The target is a YopX family protein from Lactiplantibacillus pentosus: MIKFRAWDKVQKVMMVPRDMQTDSDGNIFYVEARSLDGEYDEGDLDVFELEQFTGLTDVNGKDIYEGDILENRKYRSIVKFARGKFLADVVGVISRFDLIGEIHGSKVIGNVHANPELLKG

The starting binder is a 117-residue nanobody: QVQLQESGGGLVEAGGSLRLSCLGSGLISSLQVMGWFRQAPGKEREFVASIWSGIDGTNYADSVKGRFTISRDNAKNTVYLQMSSLKPEDTAVYYCAGLGEFEDIVWGQGTQVTVSS

The predicted pose of the binder on its target:
């Protein structure tokens, strides 16, 4: 099942999609989202950054989403989707691994929106 | 739909502690965010705390910050609310809740917490 979280770029808070509108090609163009603590917003993709659930969990059983920051004993990486698959882009170097090969040794420590400080070495 | 069942409520003296548990009938990871609400007699239900299934963290109502801690045990499919430094104004029915994509909020049945002065 395809599942998203919605980063609200205006309110700077992560939300759960309540509704999405798609065009005939399946492109999402309007989102309603909320948080459990009562935040609510709606708008197009100027308001929201949609991040897809990867179907995978980290060593602690936490769900891994596009835009998450992973950490293992050696490095941090950013979860991205490209060429039909999820990848771990290593921070600070030109290295990219398939995400499925990284999950057994990595934990999610944040995401690129709420925790940009984690990307500064 | 995941069903939620709370436990751990009871009577406790002011300054005391309780730990509430919320057990899901299915994998609670299917609910992207889970949390606790409470409702005192004659008052509206209010948010207490929340925790995401991923890393997006925890949130707390100002009235409970520093006293309550929400956590999750993946192996036991359970979310906890550790309450300490309890006050009479914490007296309420506490409800577990979960929010998933495109769904109404899932509510538990509630567990009574009574804090005596």

Residues are numbered sequentially along each chain, without an antibody scheme. All structures and binding outcomes here are computed rather than measured.

The site spans several strands and loops. The nanobody's CDR2 lays Trp52 against target residues Met14 to Val16, hydrogen-bonds through Ser53 to target Asp63, and pairs Asp56 with target Arg5. In CDR3, Leu99 covers target Val16 and Arg34 to Leu36, while Phe102 follows target Pro17 to Met20. Each variant is compared with its parent, the best design so far.

## G100S/E101D

The thing to know about G100S/E101D is that it strengthens the predicted interaction. In CDR3, the shorter Asp101 keeps glutamate's packing against target Lys3 and Pro17 and its hydrogen bond to the target's Phe4 backbone, while Ser100 stays peripheral. Binder Trp52 gains contact with target Arg5, but the contacts offer no clear explanation. This variant becomes the parent.

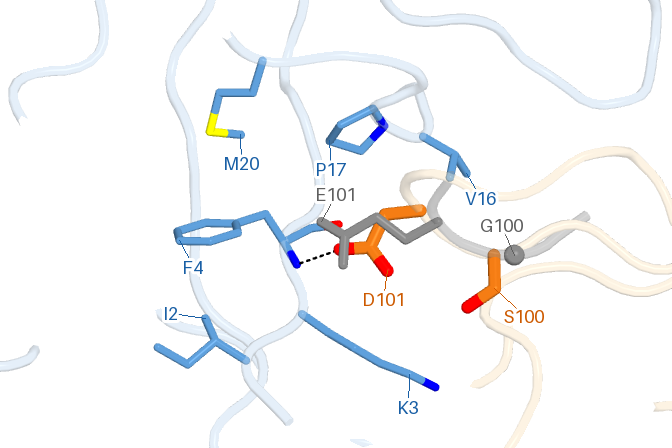
G100S/E101D near target Lys3, Phe4 and Pro17, with old side chains gray, new ones orange and target residues blue. Each close-up shows one of several predicted models, with close polar atoms joined by dashes; the text goes by what most predictions agree on, which may be fewer bonds.

## G54A/D56W

The verdict on G54A/D56W is reduced predicted binding. In CDR2, Trp56 trades aspartate's salt bridge to target Arg5 and hydrogen bond to target Asn111 for contact with target Gly110. Ala54 adds little, and binder Ser53 loses its hydrogen bonds to target Asp63, suggesting a displaced loop.

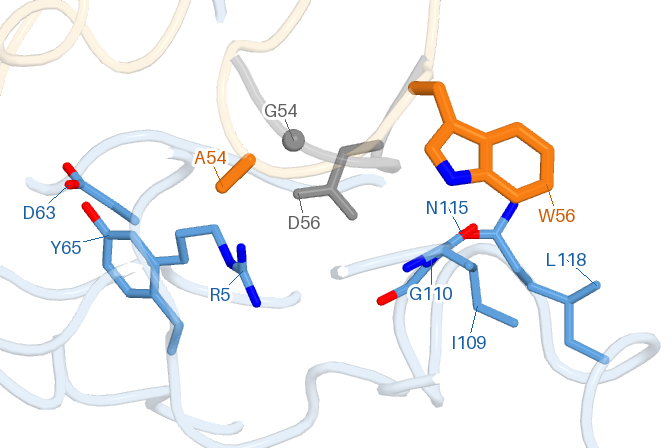
G54A/D56W near target Arg5, Asp63 and Gly110, with the parent laid onto the new pose.

## N59S/D104V

Next comes N59S/D104V, predicted to bind far more loosely than the parent. Asn59 in CDR2 normally hydrogen-bonds to target Asp37, while Asp104 in CDR3 only grazes target Arg34. Serine may be too short to keep that bond, but the variant cannot be placed reliably on the target, leaving the cause uncertain.

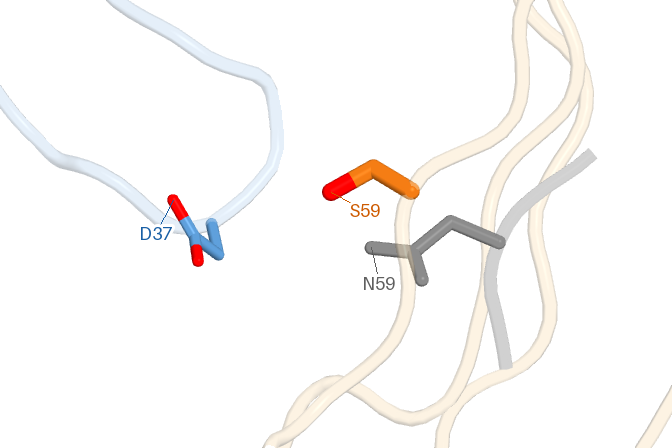
N59S beside target Asp37.

## W52F/I55D

W52F/I55D appears highly detrimental to modelled binding. Phe52 still covers target Met14 to Val16 but misses Arg5. Asp55 gains a hydrogen bond to target Asn111 while giving up isoleucine's packing against target Lys62, Val108 and Ile109, and binder Asp56 switches its salt bridge from target Arg5 to Lys62. The lost nonpolar contact probably outweighs the new polar bonds.

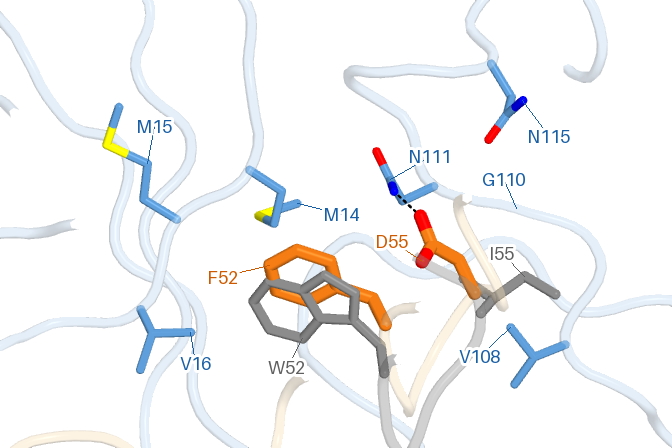
W52F/I55D among target Met14, Val16, Val108 and Asn111.

## G54N/E103P

What matters about G54N/E103P is that it greatly weakens the predicted interaction. Where glycine makes little contact, Asn54 hydrogen-bonds to target Arg5, Asp68 and the Asp63 backbone. However, binder Ser53 loses its bonds to target Asp63, and Pro103, which has no backbone NH, loses the backbone bond to target Arg34. New hydrogen bonds need not repay broken ones.

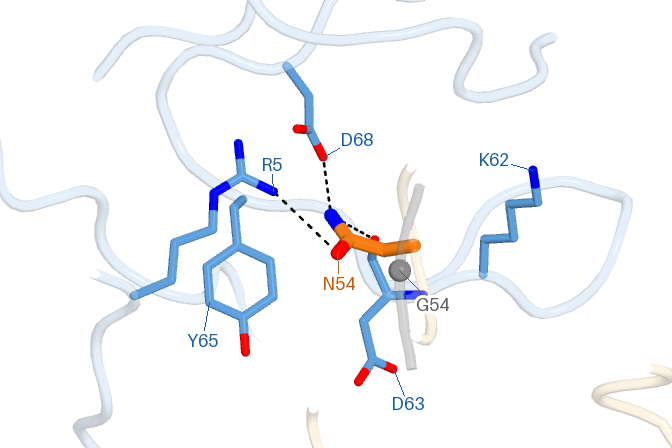
G54N among target Arg5, Asp63 and Asp68.

## G54L/L99N

For G54L/L99N, the computed verdict is sharply reduced binding. No dependable structure emerges. Polar Asn99 plausibly suits target Val16 and Leu36 less well than leucine does, and Leu54 may crowd the target's Lys62 and Asp63.

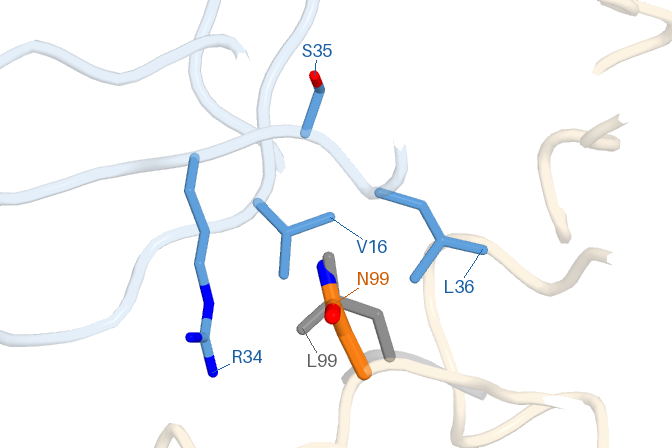
L99N near target Val16 and Leu36, with the variant laid onto the parent's pose.

## S53D/I105L

With S53D/I105L, the result is a much looser predicted binder than the parent. Asp53 replaces serine's hydrogen bonds to target Asp63 with a close, probably repulsive pairing of negative charges. In CDR3, Leu105 only brushes target Leu36, which isoleucine sits against. Binder Asp56 also loses its salt bridge to target Arg5.

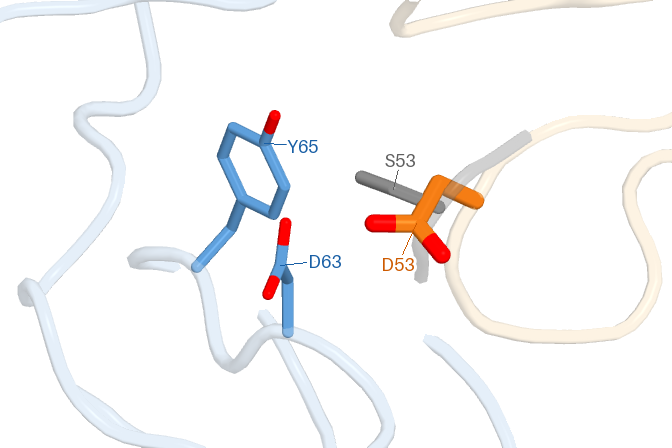
S53D beside target Asp63 and Tyr65.

## G54F/S100N

G54F/S100N looks very damaging to predicted binding. The parent's small Gly54 and Ser100 lightly touch target Lys62 and Asp63, and target Lys3 and Val16, respectively. Larger replacements may not fit, though there is no trustworthy model of the complex to confirm this.

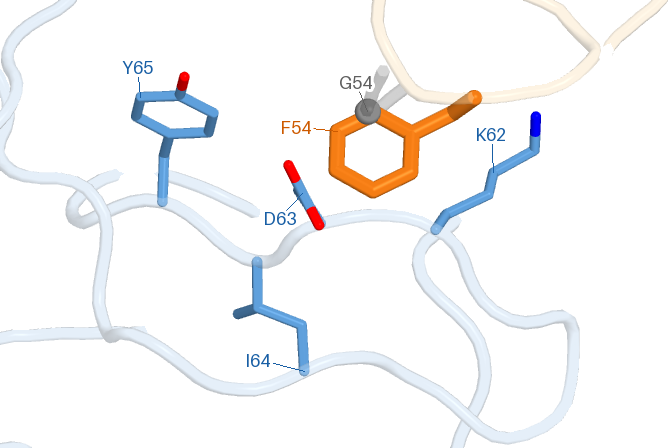
G54F near target Lys62, Asp63 and Tyr65, with the variant laid onto the parent's pose.

## D56S/L99Y

The main point about D56S/L99Y is that it severely weakens the computed interaction. The binding geometry is unresolved, but serine cannot reproduce Asp56's salt bridge to target Arg5, and tyrosine may be too bulky for Leu99's place by target Val16 and Leu36.

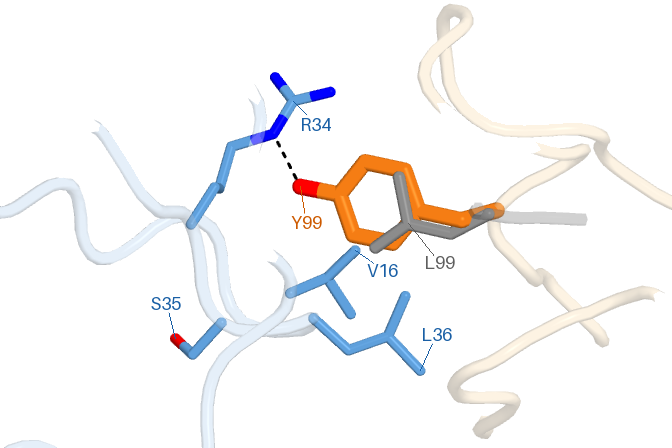
L99Y among target Val16, Arg34, Ser35 and Leu36.

## Q32L/D56E

The verdict on Q32L/D56E is essentially unchanged predicted binding. In CDR1, Leu32 gives up hydrogen bonds to target Phe4 and Tyr65 but adds packing against target Arg5. Glu56 loses the bond to target Asn111 yet preserves the salt bridge, suggesting that charge matters more here than exact length. The parent stays.

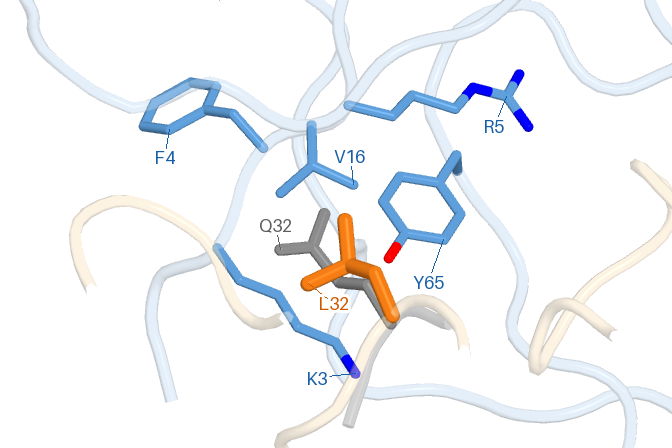
Q32L among target Lys3, Phe4, Arg5, Val16 and Tyr65.

## S29T/N59S

Under evaluation here is S29T/N59S, a looser binder than the parent in the prediction. Thr29 in CDR1 turns a glancing contact with target Lys3 into a backbone hydrogen bond, while Ser59 loses the bond to target Asp37. Both variants carrying N59S suffer, hinting that this bond is useful, though neither isolates it.

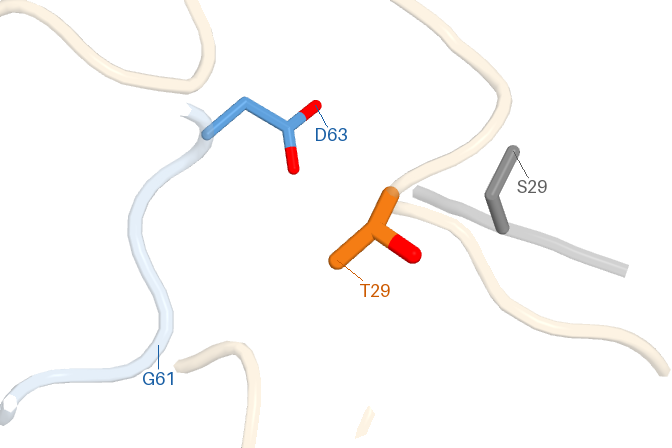
S29T with target Gly61 and Asp63, and the parent laid onto the new pose.

## S29P/L31G

S29P/L31G appears detrimental to predicted binding. Pro29 loses serine's faint contact with target Lys3, and position 31 has no persistent target contact before or after. The contacts explain little, although proline and glycine could alter the shape of CDR1.

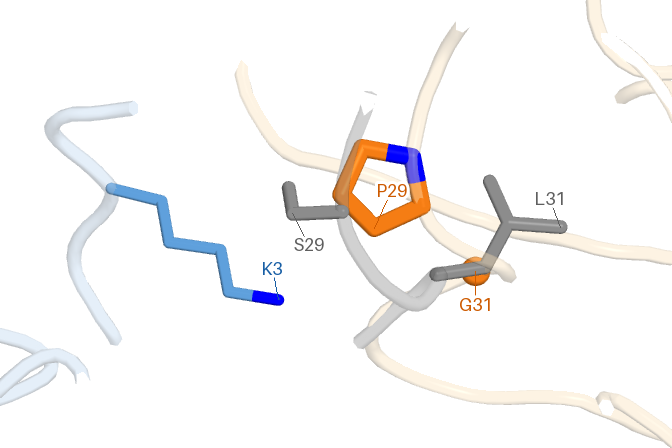
S29P/L31G near target Lys3.

## G54V/F102A

The thing to know about G54V/F102A is that it drastically weakens the modelled interaction. No reliable binding position is found. Alanine presumably cannot replace the Phe102 ring along target Pro17 to Met20, and branched Val54 may strain a loop that accommodates glycine.

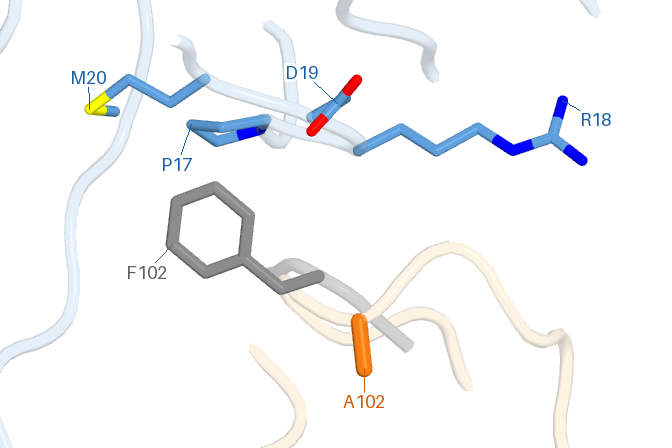
F102A along target Pro17 to Met20, with the variant laid onto the parent's pose.

## I55T/D56Y

On I55T/D56Y, the predicted verdict is reduced binding. The smaller, polar Thr55 only skims the target, losing isoleucine's packing, while Tyr56 forfeits the salt bridge and finds no lasting partner. Binder Ser53 also loses its backbone bond to target Asp63, consistent with a loosened CDR2.

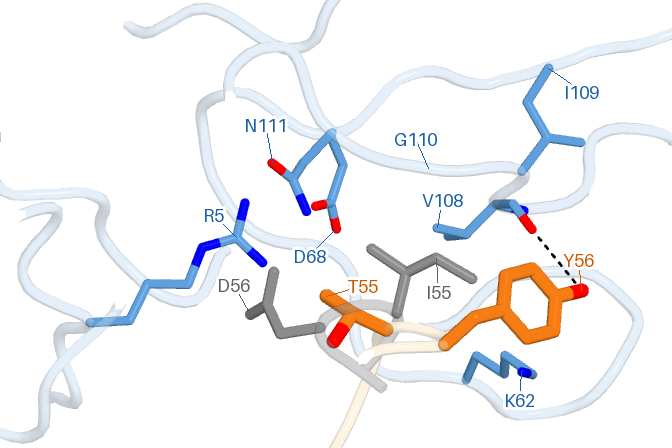
I55T/D56Y among target Arg5, Lys62, Val108 and Asn111.

## G54S/D101Y

Now comes G54S/D101Y, predicted to bind more tightly than the parent. Ser54 settles against target Asp63 and Tyr65 without disturbing binder Ser53's hydrogen bonds. Tyr101 drops aspartate's bond to the target's Phe4 backbone but lies across target Lys3, Phe4, Pro17 and Met20. Added packing at either position could explain the gain, and both mutations carry forward.

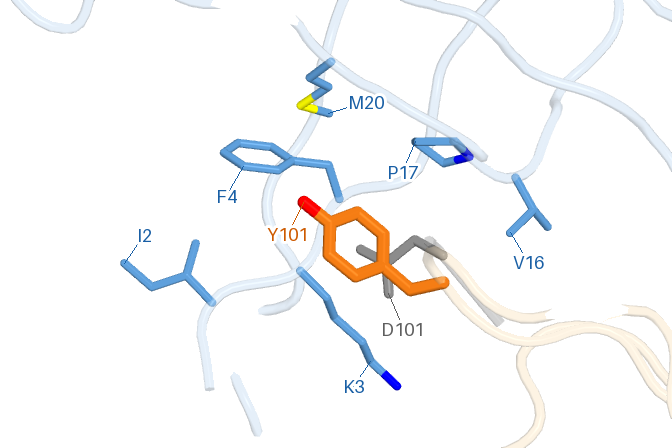
D101Y among target Lys3, Phe4, Pro17 and Met20.

## S54G/D56I

S54G/D56I appears harmful to computed binding. Returning to Gly54 removes serine's packing, and Ile56 touches target Ile109 instead of bonding to target Arg5 and Asn111. Binder Ser53 again releases target Asp63. As with tryptophan and tyrosine, an uncharged residue at position 56 seems to leave CDR2 poorly anchored.

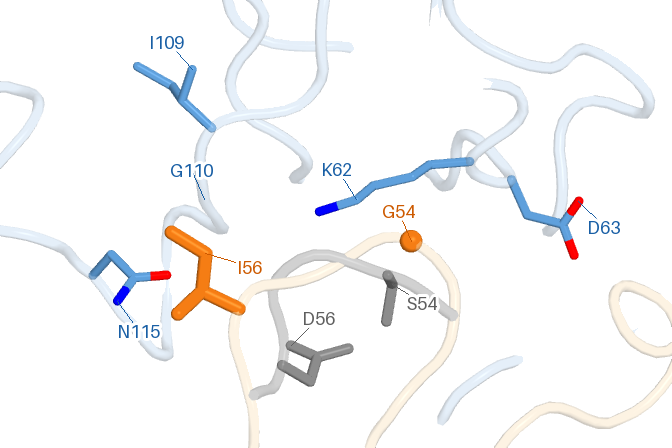
S54G/D56I near target Lys62, Asp63 and Ile109, with the parent laid onto the new pose.

## S100A/Y101M

What matters about S100A/Y101M is that it strengthens the predicted interaction. Ala100, like serine, just grazes target Val16. Met101 keeps contact with target Lys3, Phe4 and Pro17 but not Met20, and binder Ser29 gains a backbone hydrogen bond to target Lys3. Flexible methionine may fit more comfortably than a ring, though the two mutations cannot be separated. Both are kept.

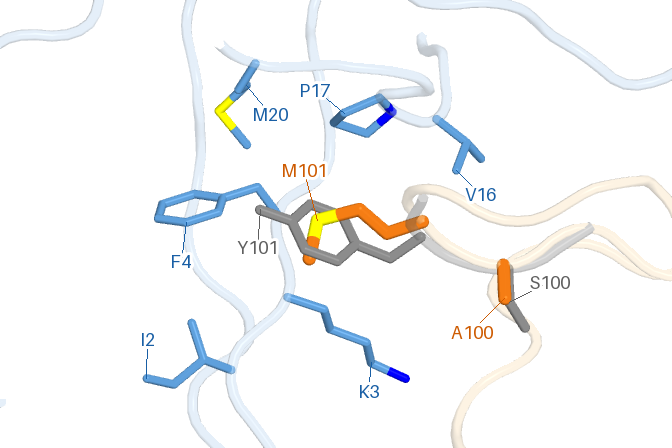
S100A/Y101M among target Lys3, Phe4, Val16 and Pro17.

## What this target wants

The best design carries G54S/G100A/E101M and is predicted to bind far better than the starting nanobody, with a confidently modelled interface: QVQLQESGGGLVEAGGSLRLSCLGSGLISSLQVMGWFRQAPGKEREFVASIWSSIDGTNYADSVKGRFTISRDNAKNTVYLQMSSLKPEDTAVYYCAGLAMFEDIVWGQGTQVTVSS

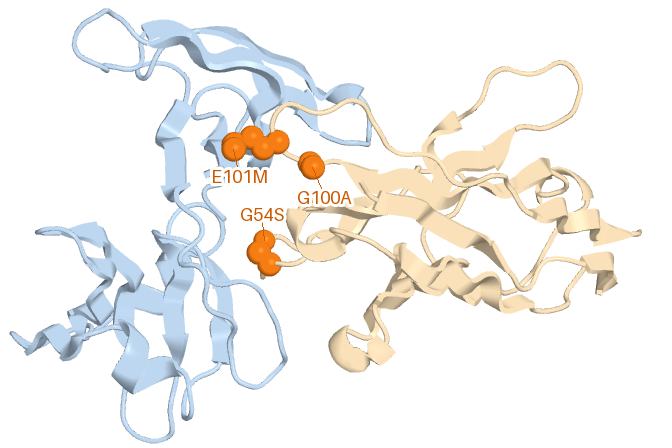
The final complex, with the target pale blue, the binder pale orange and side chains that differ from the start as orange spheres.

The predictions favor a well-anchored CDR2: large, aromatic Trp52 over target Met14 to Val16, small, polar Ser53 bonded to target Asp63, hydrophobic Ile55 by target Val108, an acid at position 56 facing target Arg5, and Asn59 reaching target Asp37. Position 54 does best with serine or glycine.

In CDR3, they favor aliphatic Leu99 and Ile105 around target Leu36, a small residue at 100, methionine at 101 against target Lys3, Phe4 and Pro17, and aromatic Phe102 along target Pro17 to Met20.

They disfavor acids at binder positions 53 and 55, bulk at 54, loss of the charge at 56, and changes that break the backbone bonds made by Ser53 and Glu103. Because the mutations come in pairs, each of these single-position preferences remains an inference.